Designing a nanobody against a very-short-patch-repair endonuclease

The target is a very-short-patch-repair endonuclease from the Terrabacteria group, possibly a single domain of it. Its sequence is: MPRLDPTLKKYSRNLRKEMTKEEKHLWYDFLKSYSITIKRQKVFEKYIVDFYCAKAKIAIELDGSQHYEKEGHEADLVRDKYLADLGIKILRYSNYDINNNFVAVCEDIDAKIKERI

The binder is a nanobody, starting as: QVQLVESGGGLVQPGGSLRLSCAASGFTISTAWMNWYRQVPGQGLEWVTSIFSSGYTYYADSVKGRFTVSRDNPKSTVSLQMNSLKPEDTGVYYCMARRFSPSSSQHWGQGTQVTVSS

Predicted structure:
């Protein structure tokens, strides 16, 4: 009986067609009209990242409380190493930060992108 | 020329209402973050409220439930409805547009005076 692959667990969560409320807020209020193109739900082989800036090689991930659980943390480590081997930097923000510190999140994203282009 | 012009300030009694307007020209506000700040005597510049492209709004705790920000993208205006005004709301109110496209910039209006006094 095959084990549940941690990658498949993360992948199945990321395959949902609808963005969360926080993802919609970040997309429509900042990333969609950003000066450098940002892609939504970018696929890297078997992994999906929420947002991706190809010019800076930056992935942006919105995580709720799940990335703090043991199973989610281990799957994130495997995925993060794969992306890091491709030269991709991952920025992570909580849904709390989107809801309560939105301006600071956007300024951090802008600064991190500008550092790498 | 990018320009923001505030209007609607004045003298009002405590408990009264005012509606401020910010008219933008020289750029489209549809993708800009539109903000209200105020300069309160003795306290420096204080953030009041922000409204984003999608209509999401954020308010300082001191004005929640009393102030309502809105935007009218076709008319290139932002409005601030201020109800239940208090003497502590006295100050110069500034409209500010924050943009990230085509490049990062901030644009400030010249301000409009609001005085809440009996």
């Amino acid at each position: 009986m095959p084990r549940l692959d941690p990658t498949l667990k993360k992948y199945s969560r990321n395959l949902r067609k609808e963005m969360t409320k926080e993802e919609k807020h970040l997309w429509y209020d900042f990333l969609k009209s950003y000066s450098i193109t940002i892609k939504r739900q970018k696929v890297f082989e078997k992994y999906i990242v929420d947002f991706y800036c190809a010019k800076a090689k930056i992935a942006i991930e919105l995580d709720g409380s799940q990335h703090y659980e043991k199973e989610g943390h281990e799957a994130d480590l495997v995925r993060d190493k794969y992306l890091a081997d491709l030269g991709i930097k991952i920025l992570r923000y909580s849904n709390y930060d989107i809801n309560n510190n939105f301006v600071a999140v956007c300024e951090d994203i802008d600064a991190k992108i500008k550092e790498r282009i | 020329q990018v320009q923001l012009v505030e209007s609607g300030g004045g003298l009002v009694q405590p408990g009264g209402s005012l509606r401020l307007s910010c008219a933008a020209s020289g750029f489209t506000i549809s993708t800009a973050w539109m903000n209200w700040y105020r300069q309160v005597p003795g306290q420096g510049l204080e953030w009041v409220t922000s409204i984003f492209s999608s209509g999401y709004t954020y308010y300082a705790d001191s004005v929640k439930g009393r102030f309502t920000v809105s935007r009218d993208n076709p008319k290139s205006t932002v409005s601030l409805q201020m109800n239940s005004l208090k003497p502590e709301d006295t100050g110069v109110y500034y409209c500010m547009a924050r943009r990230f496209s085509p490049s990062s910039s901030q644009h400030w209006g010249q301000g409009t005076q609001v005085t809440v006094s009996s």

The target site comprises helix residues K21, H25, D29, N99, N100, F102, V103, A104, C106, E107 and D110, plus loop residue F30. Numbering is sequential along each chain, not by an antibody scheme, and all mutations are in the binder. Every structure and binding change here is computed, not measured.

How does F to A at position 52, in CDR2, rate for affinity? Prediction: strongly negative, most likely. F52 lies against target H25, D29 and F102, and with alanine the complex cannot be reliably modelled. The ring probably supplies support that this design needs. The starting design remains the current lead.

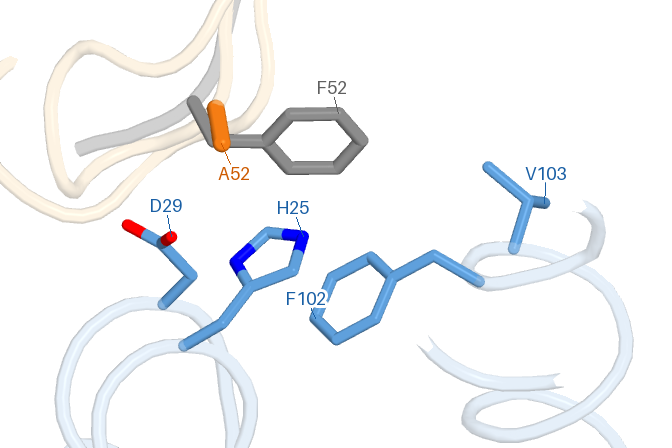
F to A at position 52, overlaid on the earlier pose near target H25, D29, F102 and V103, with the old side chain gray, the new orange and the target blue. The close-ups each come from a single predicted structure, whose polar contacts are dashed; only those that persist from model to model count as bonds in the text.

Would a variant with W to F at position 33 (CDR1), S to G at 53 and Y to F at 56 (CDR2), and Q to R at 106 (CDR3) be preferred over the current lead? Prediction: yes, it binds better. F33 gives up tryptophan's hydrogen bond to the target D29 backbone, keeps target F30, V103 and C106, and adds F102. G53 retains the backbone hydrogen bond to D29, and F56 reaches target K21 as well as H25. R106 forms a salt bridge with target E107, where glutamine had no lasting contact. Hydrophobic fit and charge pairing may both help, but neither is isolated. All four mutations carry forward.

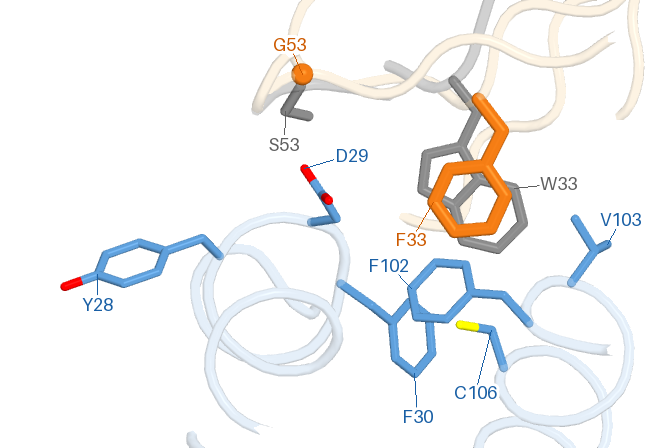
W to F at position 33 and S to G at 53, with target Y28, D29, F30, F102, V103 and C106.

Good or bad for binding: S to P at position 54 (CDR2) with P to K at 102 (CDR3)? Prediction: very bad. Binder S54 hydrogen-bonds to target D29 through both backbone and side chain, while binder P102 only grazes target S35. The variant has no dependable placement. Proline lacks a hydroxyl and a backbone NH, a plausible cause, though the lysine may contribute. Both are dropped.

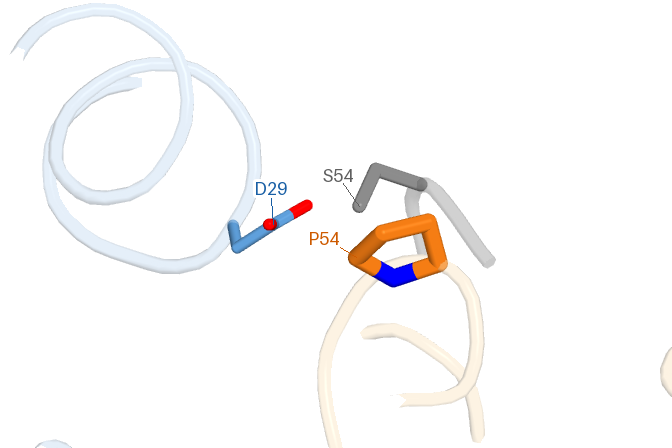
S to P at position 54, with target D29.

What is the binding verdict on F to E at position 33? Prediction: unfavorable, with much weaker binding. F33 rests on target F30, F102, V103 and C106, and glutamate leaves no credible complex. Burying a charge in this hydrophobic patch, near acidic D29, is probably costly. F33 stays.

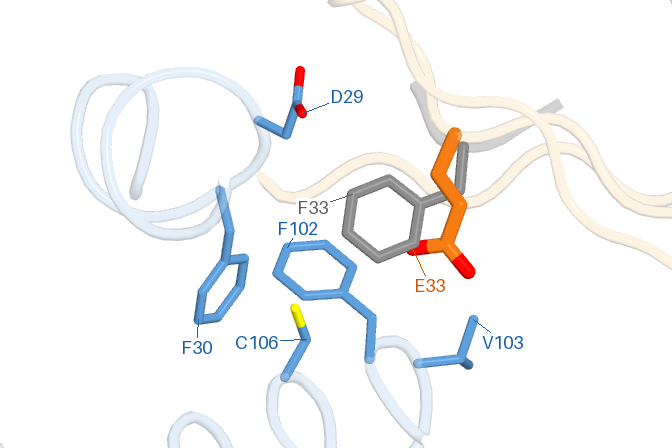
F to E at position 33, with target D29, F30, F102, V103 and C106.

Does R to F at position 98, in CDR3, make this a better binder? Prediction: yes, it does. The arginine's salt bridge to target E107 gives way to a ring lying across V103, C106 and E107. The pose shifts: binder W47 meets target N100, binder M96 meets V103, and F33 gains D29. Meanwhile F33 and F52 leave V103, and G53 loses its hydrogen bond. Covering nonpolar surface seems worth more than the charge pair, perhaps because binder R106 also pairs with E107. F98 joins the current lead.

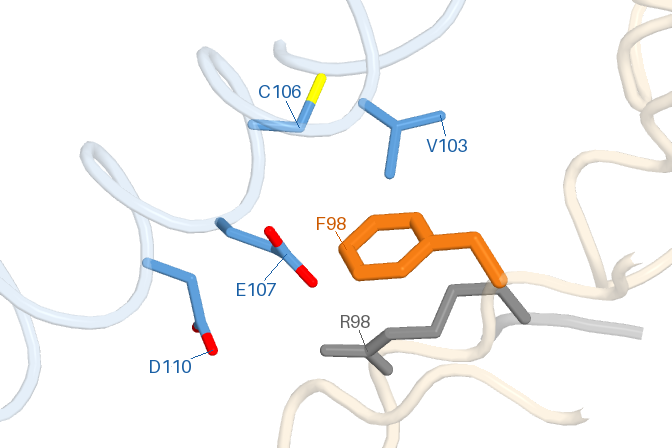
R to F at position 98, with target V103, C106, E107 and D110.

Is it a downgrade to combine F to L at positions 33 and 52, F to M at 98 and S to I at 103 (CDR3)? Prediction: yes, a large one. The three rings together cover target H25, D29, F30, F102, V103, C106 and E107, while binder S103 skims target D110 and K114. No reliable arrangement emerges for the variant. Hydrophobicity alone may not replace the rings' shape, but no single mutation can be blamed. None is kept.

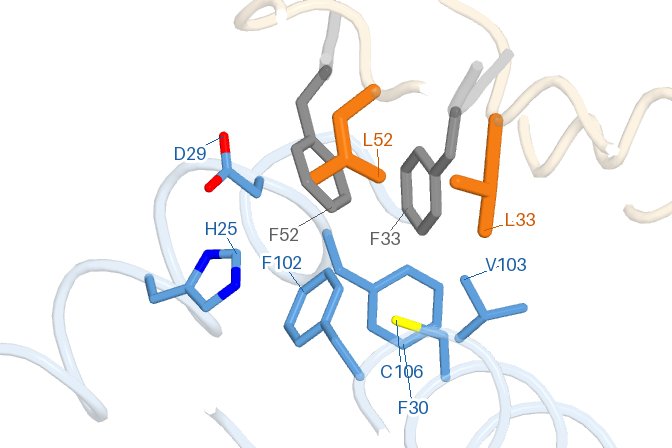
F to L at positions 33 and 52, with target H25, D29, F30, F102, V103 and C106.

How does F to H at position 56 with F to V at 98 rate for affinity? Prediction: strongly negative, most likely. The binder adopts a different pose. H56 hydrogen-bonds to target E107, far from where F56 brushes Y28 and D29, and V98 loses the ring's hold on V103, C106 and E107. Valine may be too short to anchor there. The current lead stands.

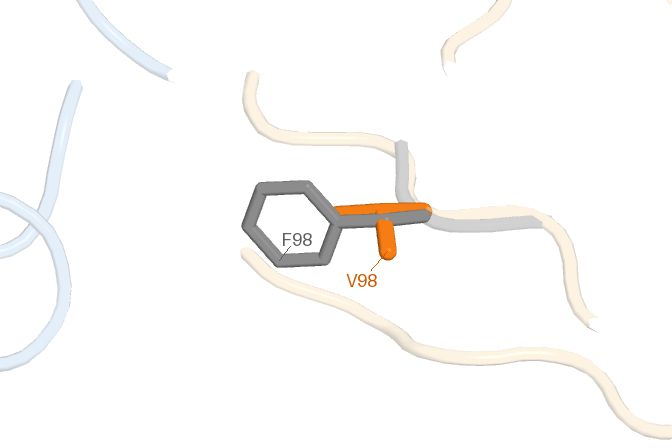
F to V at position 98, with the old binder overlaid on the new pose and no target residue near enough to draw.

Would F to Y at position 56 be preferred over the current lead? Prediction: no, neither binds better. Phenylalanine brushes target Y28 and D29, and tyrosine brushes only D29. At this edge of the interface the hydroxyl seems to matter little. F56 stays.

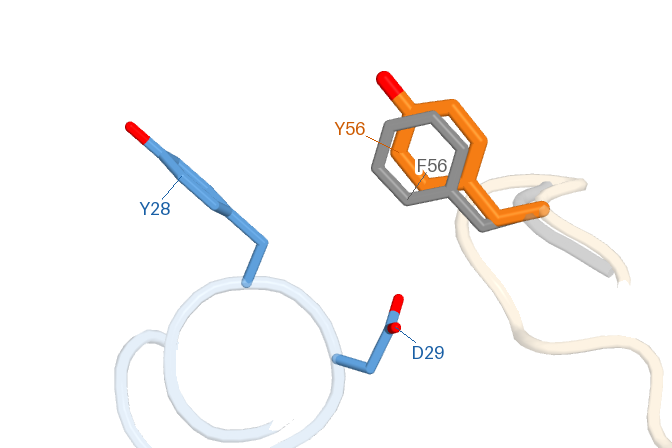
F to Y at position 56, with target Y28 and D29.

Good or bad for binding: S to G at position 54 with Y to S at 58, both in CDR2? Prediction: bad. G54 loses serine's hydrogen bond to target D29. Y58 leans on target H25 and hydrogen-bonds to H25 and D29, whereas S58 makes no lasting contact. Binder F56 picks up H25, but binder P102 loses a backbone hydrogen bond to target K114. Thinner coverage of H25 and D29 is the likely cost. Neither mutation is kept.

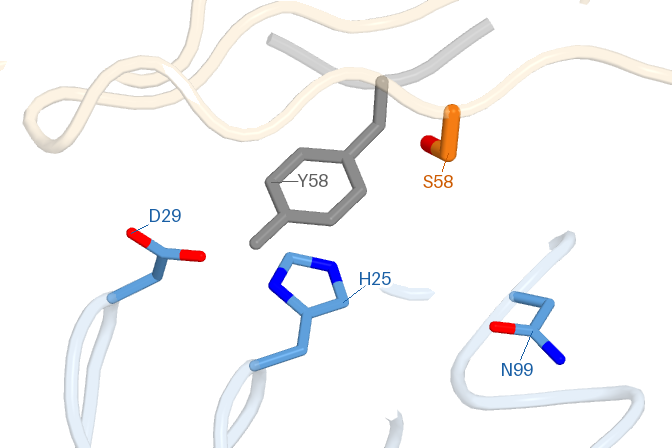
Y to S at position 58, with target H25, D29 and N99.

What is the binding verdict on Y to F at position 58 with S to K at 103? Prediction: indifferent, with no real change. F58 loses the hydroxyl's hydrogen bonds but rests against target K21, H25 and N99. K103 loses serine's faint contact with target D110 and K114. Binder S54 gains a backbone hydrogen bond to D29, while binder P102 loses its bond to K114. Read with the previous step, this suggests that the ring at 58 matters more than its hydroxyl. The current lead is unchanged.

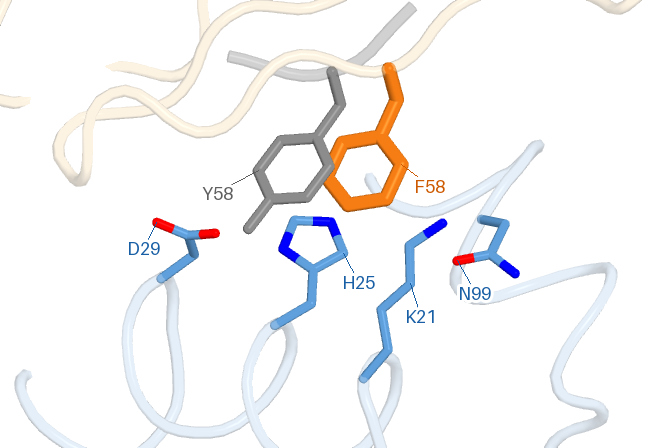
Y to F at position 58, with target K21, H25, D29 and N99.

Does F to D at position 56 with S to W at 104 (CDR3) make this a better binder? Prediction: no, a far worse one. F56 sits lightly by target Y28 and D29, and S104 hydrogen-bonds to target D110 through backbone and side chain. The variant finds no trustworthy pose. Aspartate may repel D29, tryptophan may be too bulky, or both. Both are discarded.

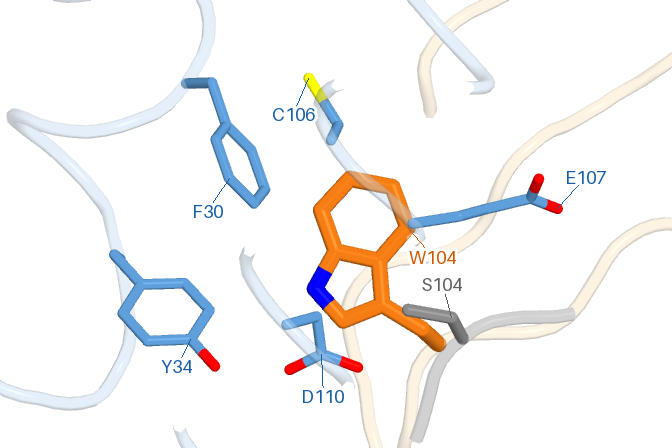
S to W at position 104, overlaid on the earlier pose near target F30, Y34, C106, E107 and D110.

Is F to W at position 33 with R to Q at 106 a downgrade? Prediction: yes, a large one. F33 contacts target D29, F30, F102 and C106, and binder R106 pairs with E107. Restoring the starting residues leaves no convincing complex. Glutamine cannot form the salt bridge, which may matter more now that R98 is gone, and tryptophan may not fit the shifted pose. F33 and R106 stay.

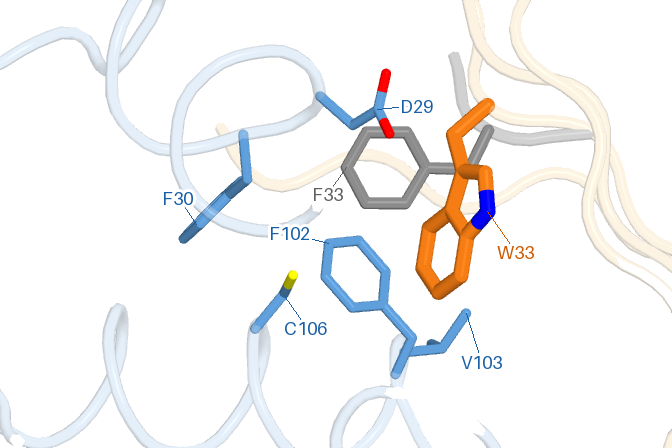
F to W at position 33, overlaid on the earlier pose near target D29, F30, F102, V103 and C106.

How does S to L at position 104 rate for affinity? Prediction: negative, most likely. Leucine trades serine's hydrogen bonds to target D110 for packing against F30, C106, E107 and D110. Binder Y58 also loses its hydrogen bond to H25, and binder P102 its bond to K114. In this setting the packing apparently does not repay those losses. The current lead keeps S104.

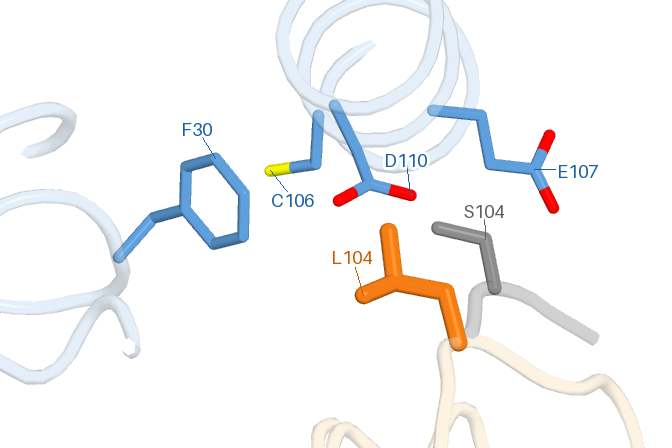
S to L at position 104, with target F30, C106, E107 and D110.

Would F to A at position 52 with S to L at 104 be preferred over the current lead? Prediction: yes, it binds better. L104 makes the same contacts as in the previous step, so A52 is what reverses the outcome. Alanine gives up target H25 and F102 and only grazes D29. Binder F33 moves from target F30 and C106 toward H25 and V103, binder R106 gains V103, and S54 loses its hydrogen bond to D29. Removing the ring may let F33 take over its role while L104 covers the surface F33 leaves. Each mutation was unfavorable alone, although A52 was tried only in the starting design. Both carry forward.

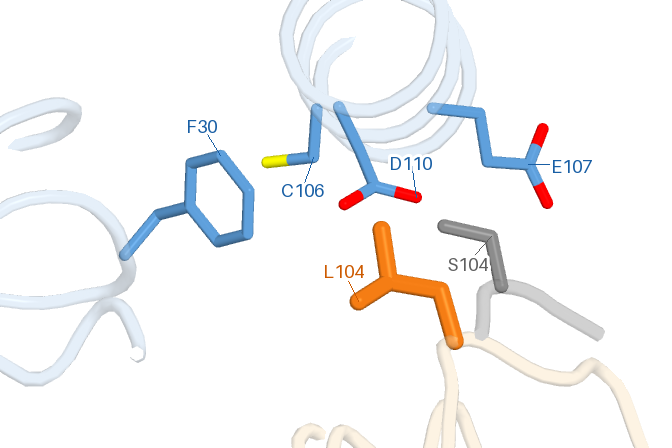
S to L at position 104, with target F30, C106, E107 and D110.

Good or bad for binding: A to Y at position 52, S to N at 54, F to V at 98 and L to P at 104? Prediction: very bad. Y52 and N54 lose their predecessors' light touch on target D29. V98 keeps V103 but not C106 or E107, while P104 contacts the same residues as leucine. The pose shifts, drawing binder F100 onto target F102, V103 and C106 and pulling F33 off H25, D29 and F102. Displacing F33 and shrinking residue 98 are plausible causes, though neither is isolated. All four are dropped.

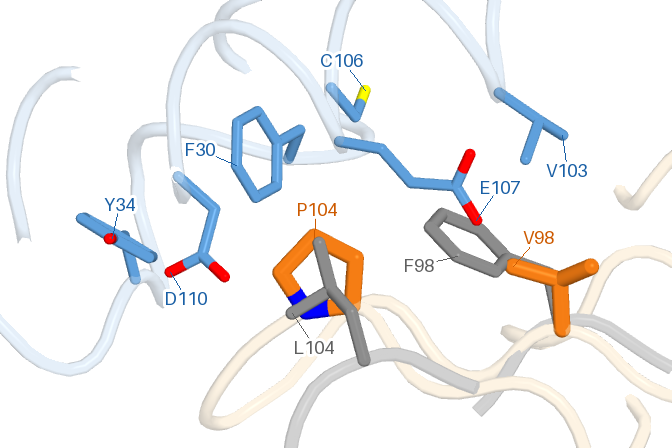
L to P at position 104 and F to V at 98, with target F30, Y34, V103, C106, E107 and D110.

What is the binding verdict on Y to F at position 58 alone? Prediction: indifferent, with no real change. The hydrogen bonds to target H25 and D29 go, but the ring stays on H25 and reaches N99. Binder S54 regains its bond to D29 as F33 loses that contact. The hydroxyl again appears dispensable, and Y58 is retained.

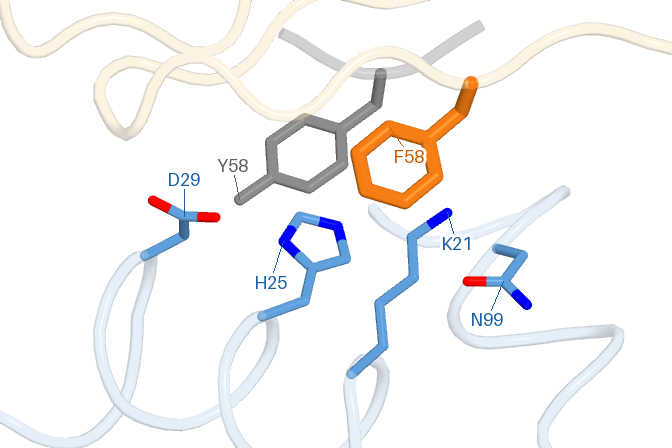
Y to F at position 58, with target K21, H25, D29 and N99.

The best design overall carries F33, A52, G53, F56, F98, L104 and R106. It has a confidently modelled interface and is predicted to bind far better than the start. Its sequence is: QVQLVESGGGLVQPGGSLRLSCAASGFTISTAFMNWYRQVPGQGLEWVTSIAGSGFTYYADSVKGRFTVSRDNPKSTVSLQMNSLKPEDTGVYYCMAFRFSPSLSRHWGQGTQVTVSS

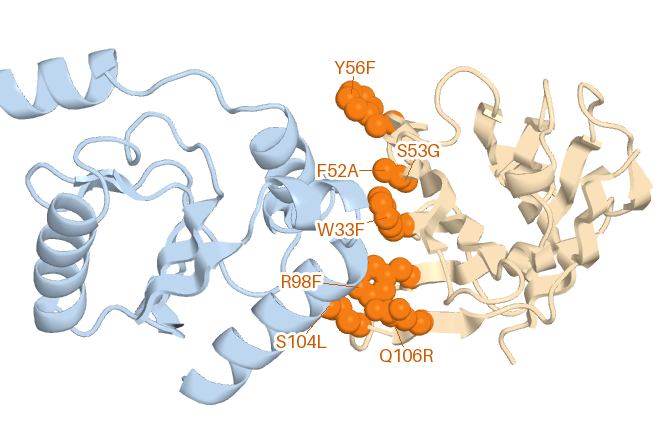
The final complex, with the target pale blue, the binder pale orange and side chains that differ from the start as orange spheres.

Against this target, the predictions favor hydrophobic coverage with a few polar partners. Binder position 33 suits phenylalanine, against target H25, D29, F102 and V103, and position 98 suits phenylalanine, across V103, C106 and E107. Binder R106 supplies the salt bridge to E107, and position 58 takes either tyrosine or phenylalanine against H25. Leucine at 104, covering target F30 through to D110's helix face, is favored when paired with alanine at 52. Binder W47, M96 and F100 add contacts with target N100, V103 and F30 respectively, while framework K64 near target K21 remains an untested like-charge pairing.

The predictions argue against an acid at 33, and against making either of the mutations at 52 and 104 without the other. With less certainty, since they come in combinations, they also disfavor valine at 98, proline at 54, aspartate at 56, serine at 58, tryptophan at 104 and losing arginine at 106.